# Exploring an antibody interface on PilT

The surface this antibody Fv covers combines helices, strands and the C-terminal tail, mixing hydrophobic side chains with charged ones. It belongs to twitching motility protein PilT from Acidaminobacter, shown here as what may be a single domain. All structures and binding outcomes below are computed, not measured.

Target: MFSLIAGNRGSGKTKTLIEMANERAKSSNGSSIFIDADKSHMYDLPHNVRYISTIELPLKTAEEFFGFVCGLMASDYDLENLYIDGIKKTMKGTEQDIYENVQRIEAFAEVNNVKVVATITCEEDEIPEALKKYIKA

Starting antibody: VH: EVQLVESGGGLVQPGGSLRLSCAASGFTSTFGVYHWVRQAPGKGLEWVASIIPFMGFTYYADSVKGRFTISADTSKNTAYLQMNSLRAEDTAVYYCARDDLLTEFDYWGQGTLVTVSS VL: DIQMTQSPSSLSASVGDRVTITCRASQSIDNYLAWYQQKPGKAPKLLIYSASRLQSGVPSRFSGSRSGTDFTLTISSLQPEDFATYYCQQIYSTPYTFGQGTKVEIK

H: and L: mark heavy- and light-chain residues, numbered sequentially along each chain; unprefixed residues are the target's. Each variant is compared with the parent sequence, the best design so far.

## 1. H:Phe31Thr

Problem: In CDR-H1, H:Phe31 rests against helix residues Thr16, Glu19, Met20 and Glu23. Is threonine predicted to improve or weaken binding?

Solution: It weakens predicted binding greatly, and no reliable pose emerges. Threonine is probably too small to cover this helix face.

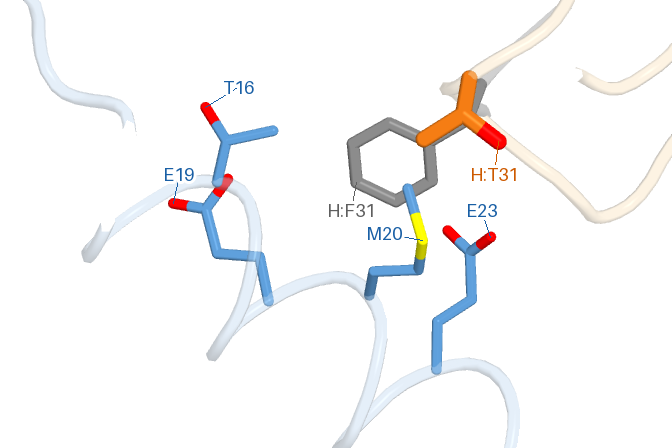
H:Phe31Thr overlaid on the parent pose, with the old side chain gray, the new one orange, and target Thr16, Glu19, Met20 and Glu23 blue. The close-ups each come from a single predicted structure, whose polar contacts are dashed; a bond that most other predictions lack is treated as absent in the text.

## 2. H:Val33Trp

Problem: H:Val33, in CDR-H1, makes no steady target contact. Is tryptophan worth trying?

Solution: Probably not; predicted binding falls sharply and the placement becomes uncertain. The bulky indole may not fit.

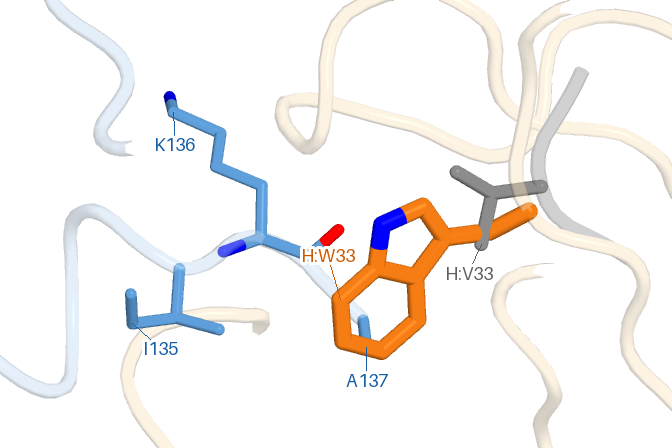
H:Val33Trp overlaid on the parent pose, near Ile135, Lys136 and Ala137.

## 3. H:Ser29Ile

Problem: H:Ser29, in CDR-H1, grazes Glu23. Is the isoleucine variant predicted to be the better binder?

Solution: No, far worse, with no dependable pose. A small polar group may suit the neighbouring carboxylate better than branched hydrocarbon does.

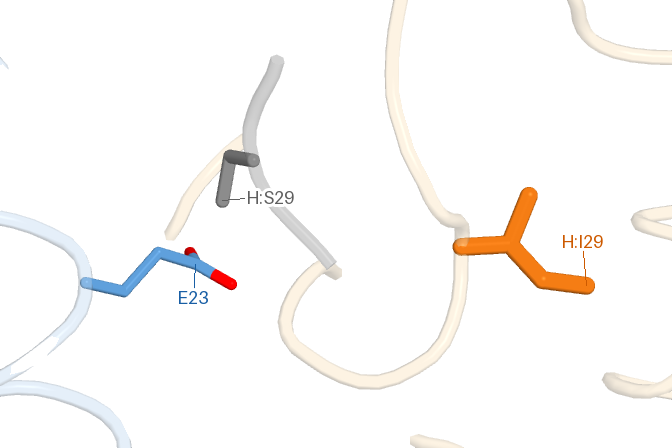
H:Ser29Ile overlaid on the parent pose, beside Glu23.

## 4. L:Tyr96Leu

Problem: L:Tyr96, in CDR-L3, only brushes Lys136. What is the predicted consequence of leucine?

Solution: Greatly reduced binding, and the model cannot settle on a pose. So slight a contact does not explain the loss.

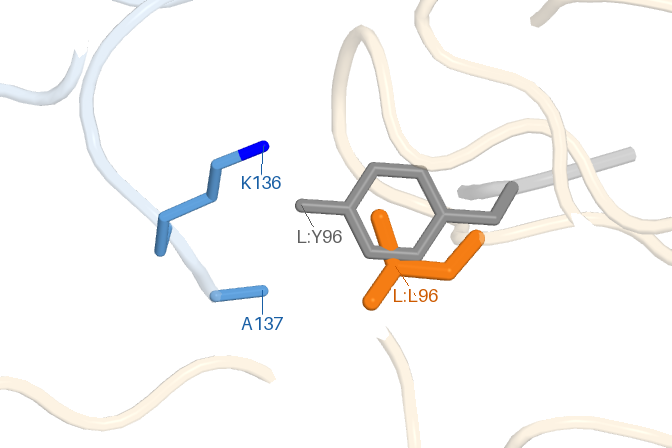
L:Tyr96Leu near Lys136 and Ala137.

## 5. H:Tyr59Met

Problem: H:Tyr59, in CDR-H2, lightly touches Glu124 and Ile135. Is methionine an improvement or a regression?

Solution: A large predicted regression, leaving the pose uncertain. The contacts say little, though the ring may brace its own loop.

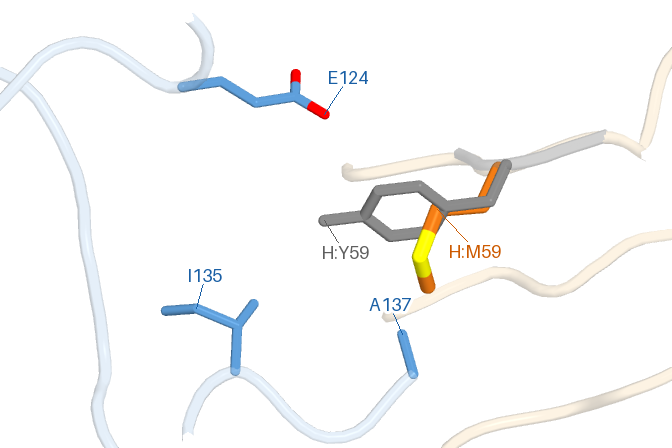
H:Tyr59Met overlaid on the parent pose, near Glu124, Ile135 and Ala137.

## 6. L:Ile91Ser

Problem: L:Ile91, in CDR-L3, has no consistent target contact. Is serine worthwhile?

Solution: Probably, yes; a gain in binding is predicted, and this becomes the parent sequence. Serine meets Lys136, perhaps because a smaller, polar residue accommodates the lysine better.

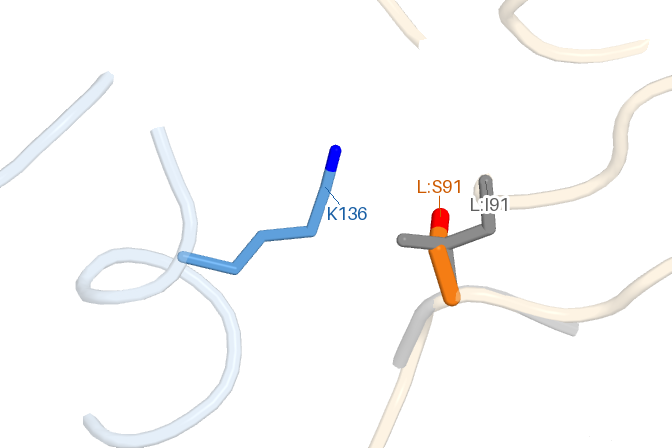
L:Ile91Ser beside Lys136.

## 7. H:Leu102Phe

Problem: In CDR-H3, H:Leu102 lies against strand residues Met1, Phe2, Ser3 and Lys115. Is phenylalanine expected to bind better?

Solution: Yes, far better, and it joins L:Ile91Ser in the parent sequence. It keeps those contacts, adds Arg24 and Val117, and forms a backbone-to-backbone hydrogen bond with Ala137. The broad ring probably fills this site more completely, outweighing a few contacts lost elsewhere.

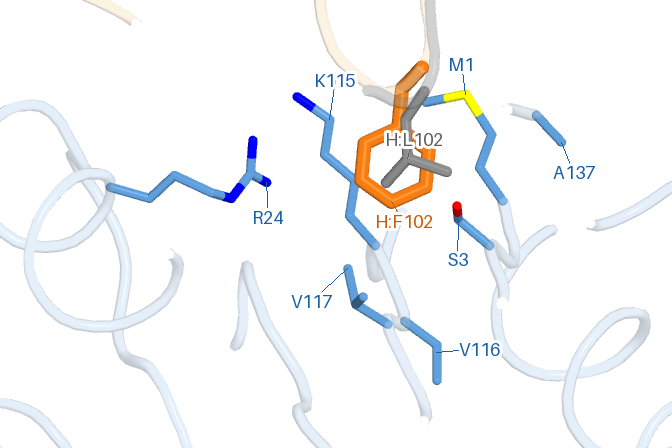
H:Leu102Phe among Met1, Ser3, Arg24, Lys115, Val117 and Ala137.

## 8. H:Met55Ile

Problem: H:Met55, in CDR-H2, contacts Ile5 and Ile135. How does isoleucine affect predicted binding?

Solution: It is much reduced, with no trustworthy pose. Both residues are hydrophobic, so methionine's reach and flexibility likely matter.

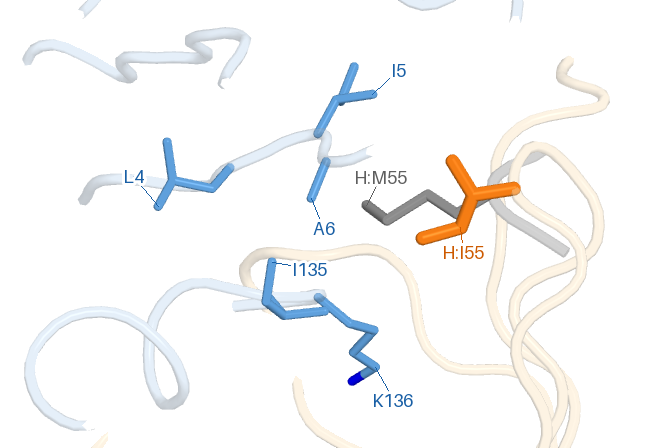
H:Met55Ile overlaid on the parent pose, near Ile5, Ala6 and Ile135.

## 9. H:Phe57Lys

Problem: H:Phe57, in CDR-H2, sits against Ala6, Glu124, Ile127 and Ile135. Is lysine a step forward or back?

Solution: A large step back in predicted binding. Lysine forms a salt bridge with Glu124 but gives up the hydrophobic packing, and H:Met55 loses Ile135. The charge pair apparently cannot replace the ring.

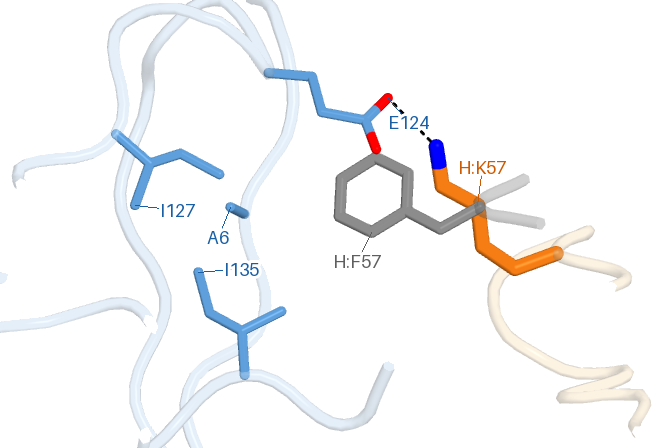
H:Phe57Lys among Ala6, Glu124, Ile127 and Ile135.

## 10. H:Phe57Leu

Problem: Is it worth giving the same site, where H:Phe57 covers Ala6, Glu124, Ile127 and Ile135, a leucine?

Solution: Probably not; a steep fall in binding is predicted. Leucine only skims Glu124 and Ile135. Together with lysine, this suggests the patch needs aromatic breadth as well as hydrophobicity.

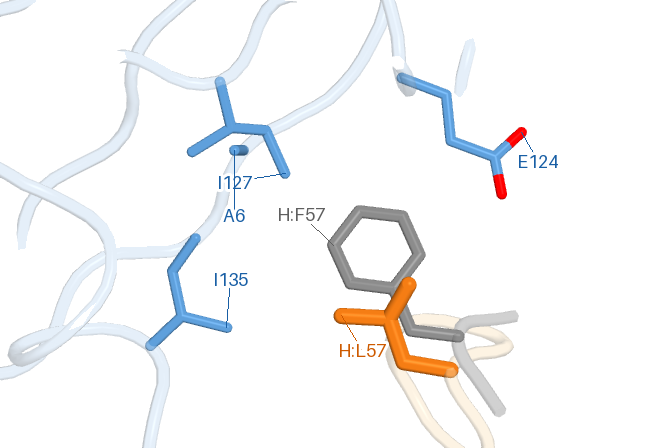
H:Phe57Leu among Ala6, Glu124, Ile127 and Ile135.

## 11. H:Phe31Leu

Problem: H:Phe31 spans Thr16, Glu19, Met20 and Glu23. Is a leucine variant predicted to bind better?

Solution: No, worse. Leucine retains only Thr16 and Met20, although H:Thr30 gains a hydrogen bond to Glu19. The loss is milder than with threonine, suggesting that hydrophobic coverage matters here.

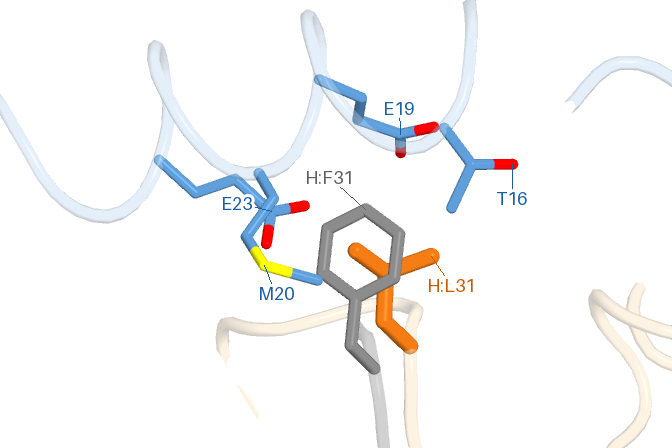
H:Phe31Leu beside Thr16, Glu19, Met20 and Glu23.

## 12. H:Leu101Ala

Problem: H:Leu101, in CDR-H3, leans on Met20. What does alanine mean for binding?

Solution: Reduced predicted binding. Alanine just brushes Arg24 and Ala137, and is presumably too short to reach Met20. The salt bridge from H:Asp99 to Lys136 also disappears.

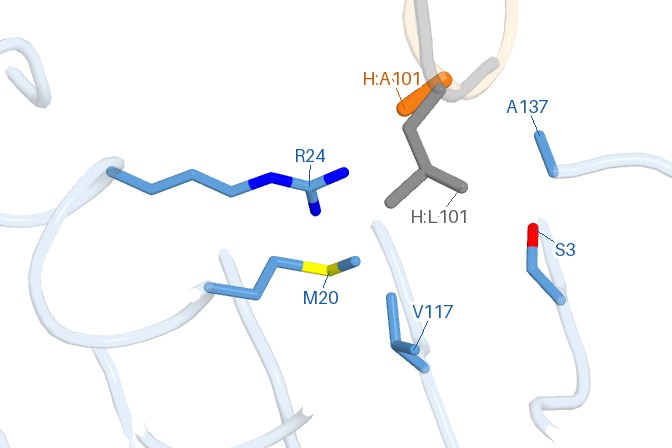
H:Leu101Ala near Met20, Arg24 and Ala137.

## 13. H:Phe102Met

Problem: H:Phe102 contacts Met1, Phe2, Ser3, Arg24, Lys115 and Val117, and its backbone bonds to Ala137. Is methionine an improvement or a regression?

Solution: A severe predicted regression. Only a faint touch on Ala137 remains at this position. A flexible chain seems unable to anchor the loop against the strands as the ring does.

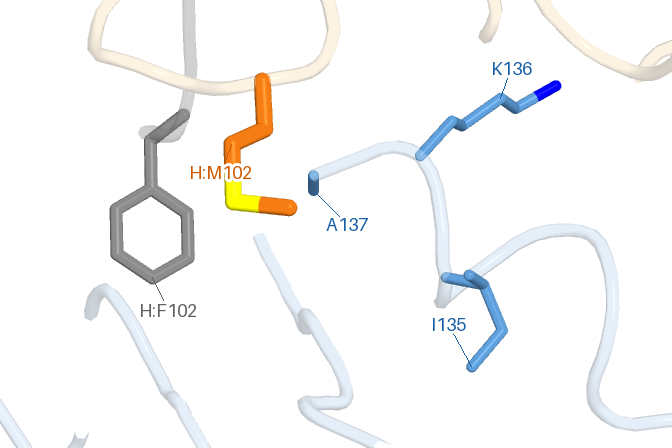
H:Phe102Met near Ile135, Lys136 and Ala137, with the old binder overlaid on the new pose.

## 14. H:Leu101Pro

Problem: Is proline worth trying in place of H:Leu101, which touches Met20?

Solution: Probably not; binding is predicted to fall. Proline's backbone hydrogen-bonds to Arg24, but the Met20 contact goes, as does the H:Asp99 salt bridge. As with alanine, insufficient reach is a plausible cause.

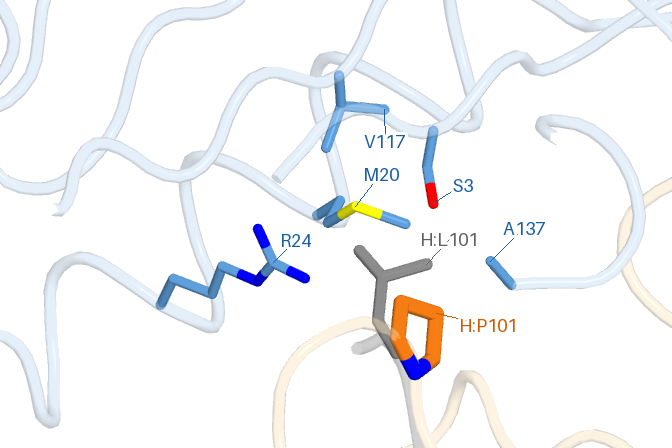
H:Leu101Pro near Met20, Arg24 and Ala137.

## 15. H:Phe102Ile

Problem: H:Phe102 covers the strand site and reaches Arg24 and Ala137. Is isoleucine predicted to make a better binder?

Solution: No, a much poorer one. It keeps only Met1, Arg24 and Lys115, while H:Thr30 loses its hydrogen bonds to Glu23. Leucine, methionine and isoleucine all trail phenylalanine, pointing to a preference for a large, flat side chain.

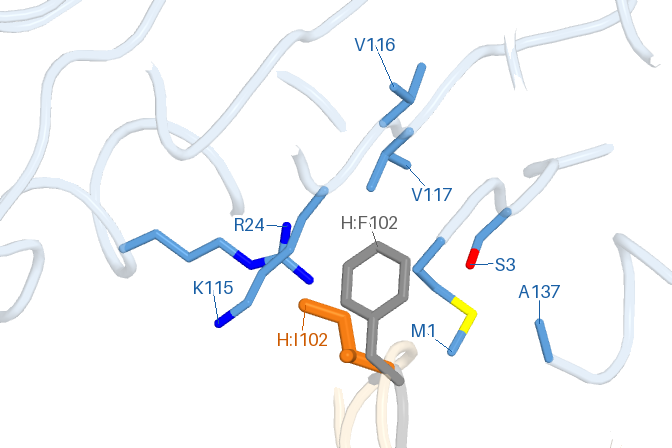
H:Phe102Ile among Met1, Ser3, Arg24, Lys115 and Val117.

## 16. H:Asp99Asn

Problem: H:Asp99, in CDR-H3, forms a salt bridge with Lys136. What is the predicted effect of asparagine?

Solution: Enhanced binding, so the mutation enters the parent sequence. Asparagine hardly touches Lys136, while H:Ile52 regains Ile135. The contacts do not readily explain the gain. H:Glu104 pairs with Lys136 in this variant, so a second acid may be unnecessary.

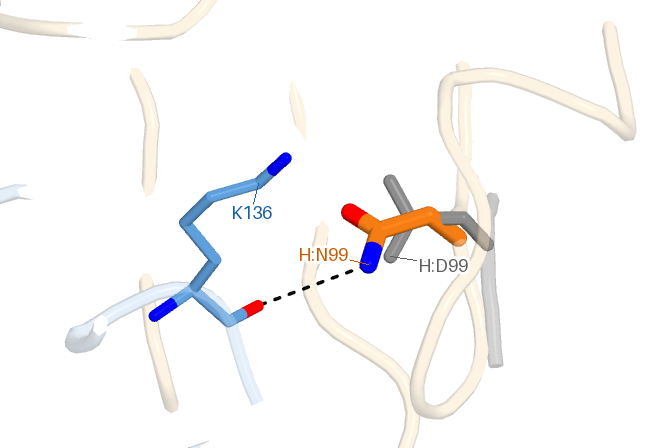
H:Asp99Asn beside Lys136.

## 17. H:Ile52Arg

Problem: H:Ile52, in CDR-H2, rests on Ile135. Does arginine improve or weaken predicted binding?

Solution: It weakens it greatly. Arginine makes a salt bridge with Glu124 and contacts Ile135 and Ala137, but H:Met55 loses Ile5 and Ile135, and H:Phe57 loses Ala6. The long, charged chain probably displaces its hydrophobic neighbours.

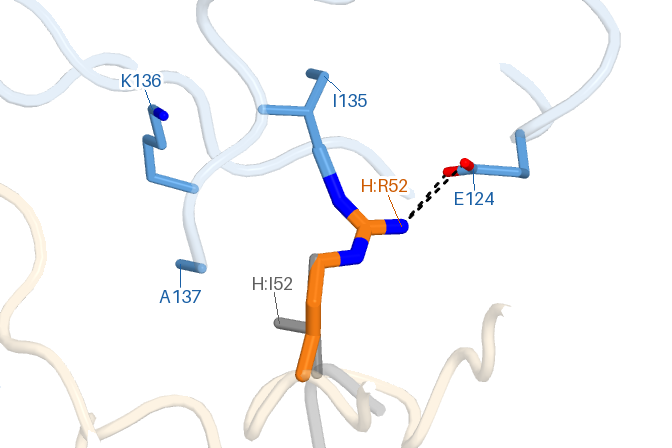
H:Ile52Arg among Glu124, Ile135, Lys136 and Ala137.

## What this target wants

The best design is variant 16, carrying L:Ile91Ser/H:Leu102Phe/H:Asp99Asn. It is predicted to bind far better than the starting antibody, with a confidently modelled interface.

Final antibody: VH: EVQLVESGGGLVQPGGSLRLSCAASGFTSTFGVYHWVRQAPGKGLEWVASIIPFMGFTYYADSVKGRFTISADTSKNTAYLQMNSLRAEDTAVYYCARNDLFTEFDYWGQGTLVTVSS VL: DIQMTQSPSSLSASVGDRVTITCRASQSIDNYLAWYQQKPGKAPKLLIYSASRLQSGVPSRFSGSRSGTDFTLTISSLQPEDFATYYCQQSYSTPYTFGQGTKVEIK

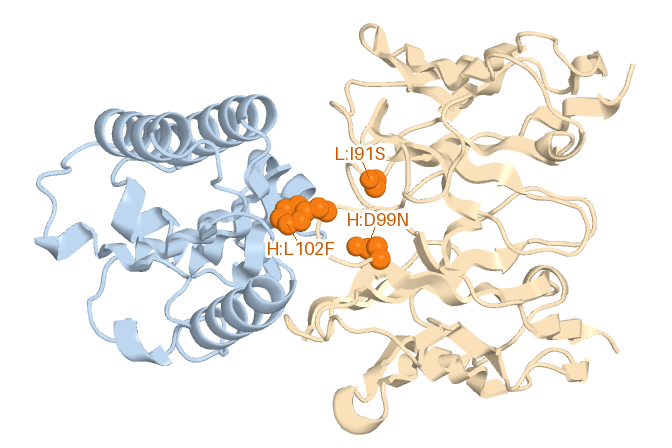
The final complex, with the target pale blue, the binder pale orange and the mutated side chains as orange spheres.

The predictions favor three aromatic anchors: H:Phe31 on the helix around Met20, H:Phe57 against Ala6, Ile127 and Ile135, and H:Phe102 on the strands carrying Met1 to Ser3 and Lys115 to Val117. Between them, they favor hydrophobic side chains of suitable reach: H:Leu101 at Met20, flexible H:Met55 at Ile5 and Ile135, and H:Ile52 at Ile135.

Near Lys136, small polar L:Ser91 and neutral H:Asn99 are preferred. H:Ser29 and H:Thr30 hydrogen-bond to Glu23. The model also pairs H:Glu104 with Lys136, L:Asp30 with Lys133 and L:Arg53 with Glu110, though no variant tests these bridges.

The predictions argue against replacing the anchors with non-aromatic residues, shortening H:Leu101, or trading hydrophobic packing for a salt bridge to Glu124. They also favor keeping H:Val33 small and retaining H:Tyr59 and L:Tyr96, even though these residues make little direct contact with the target.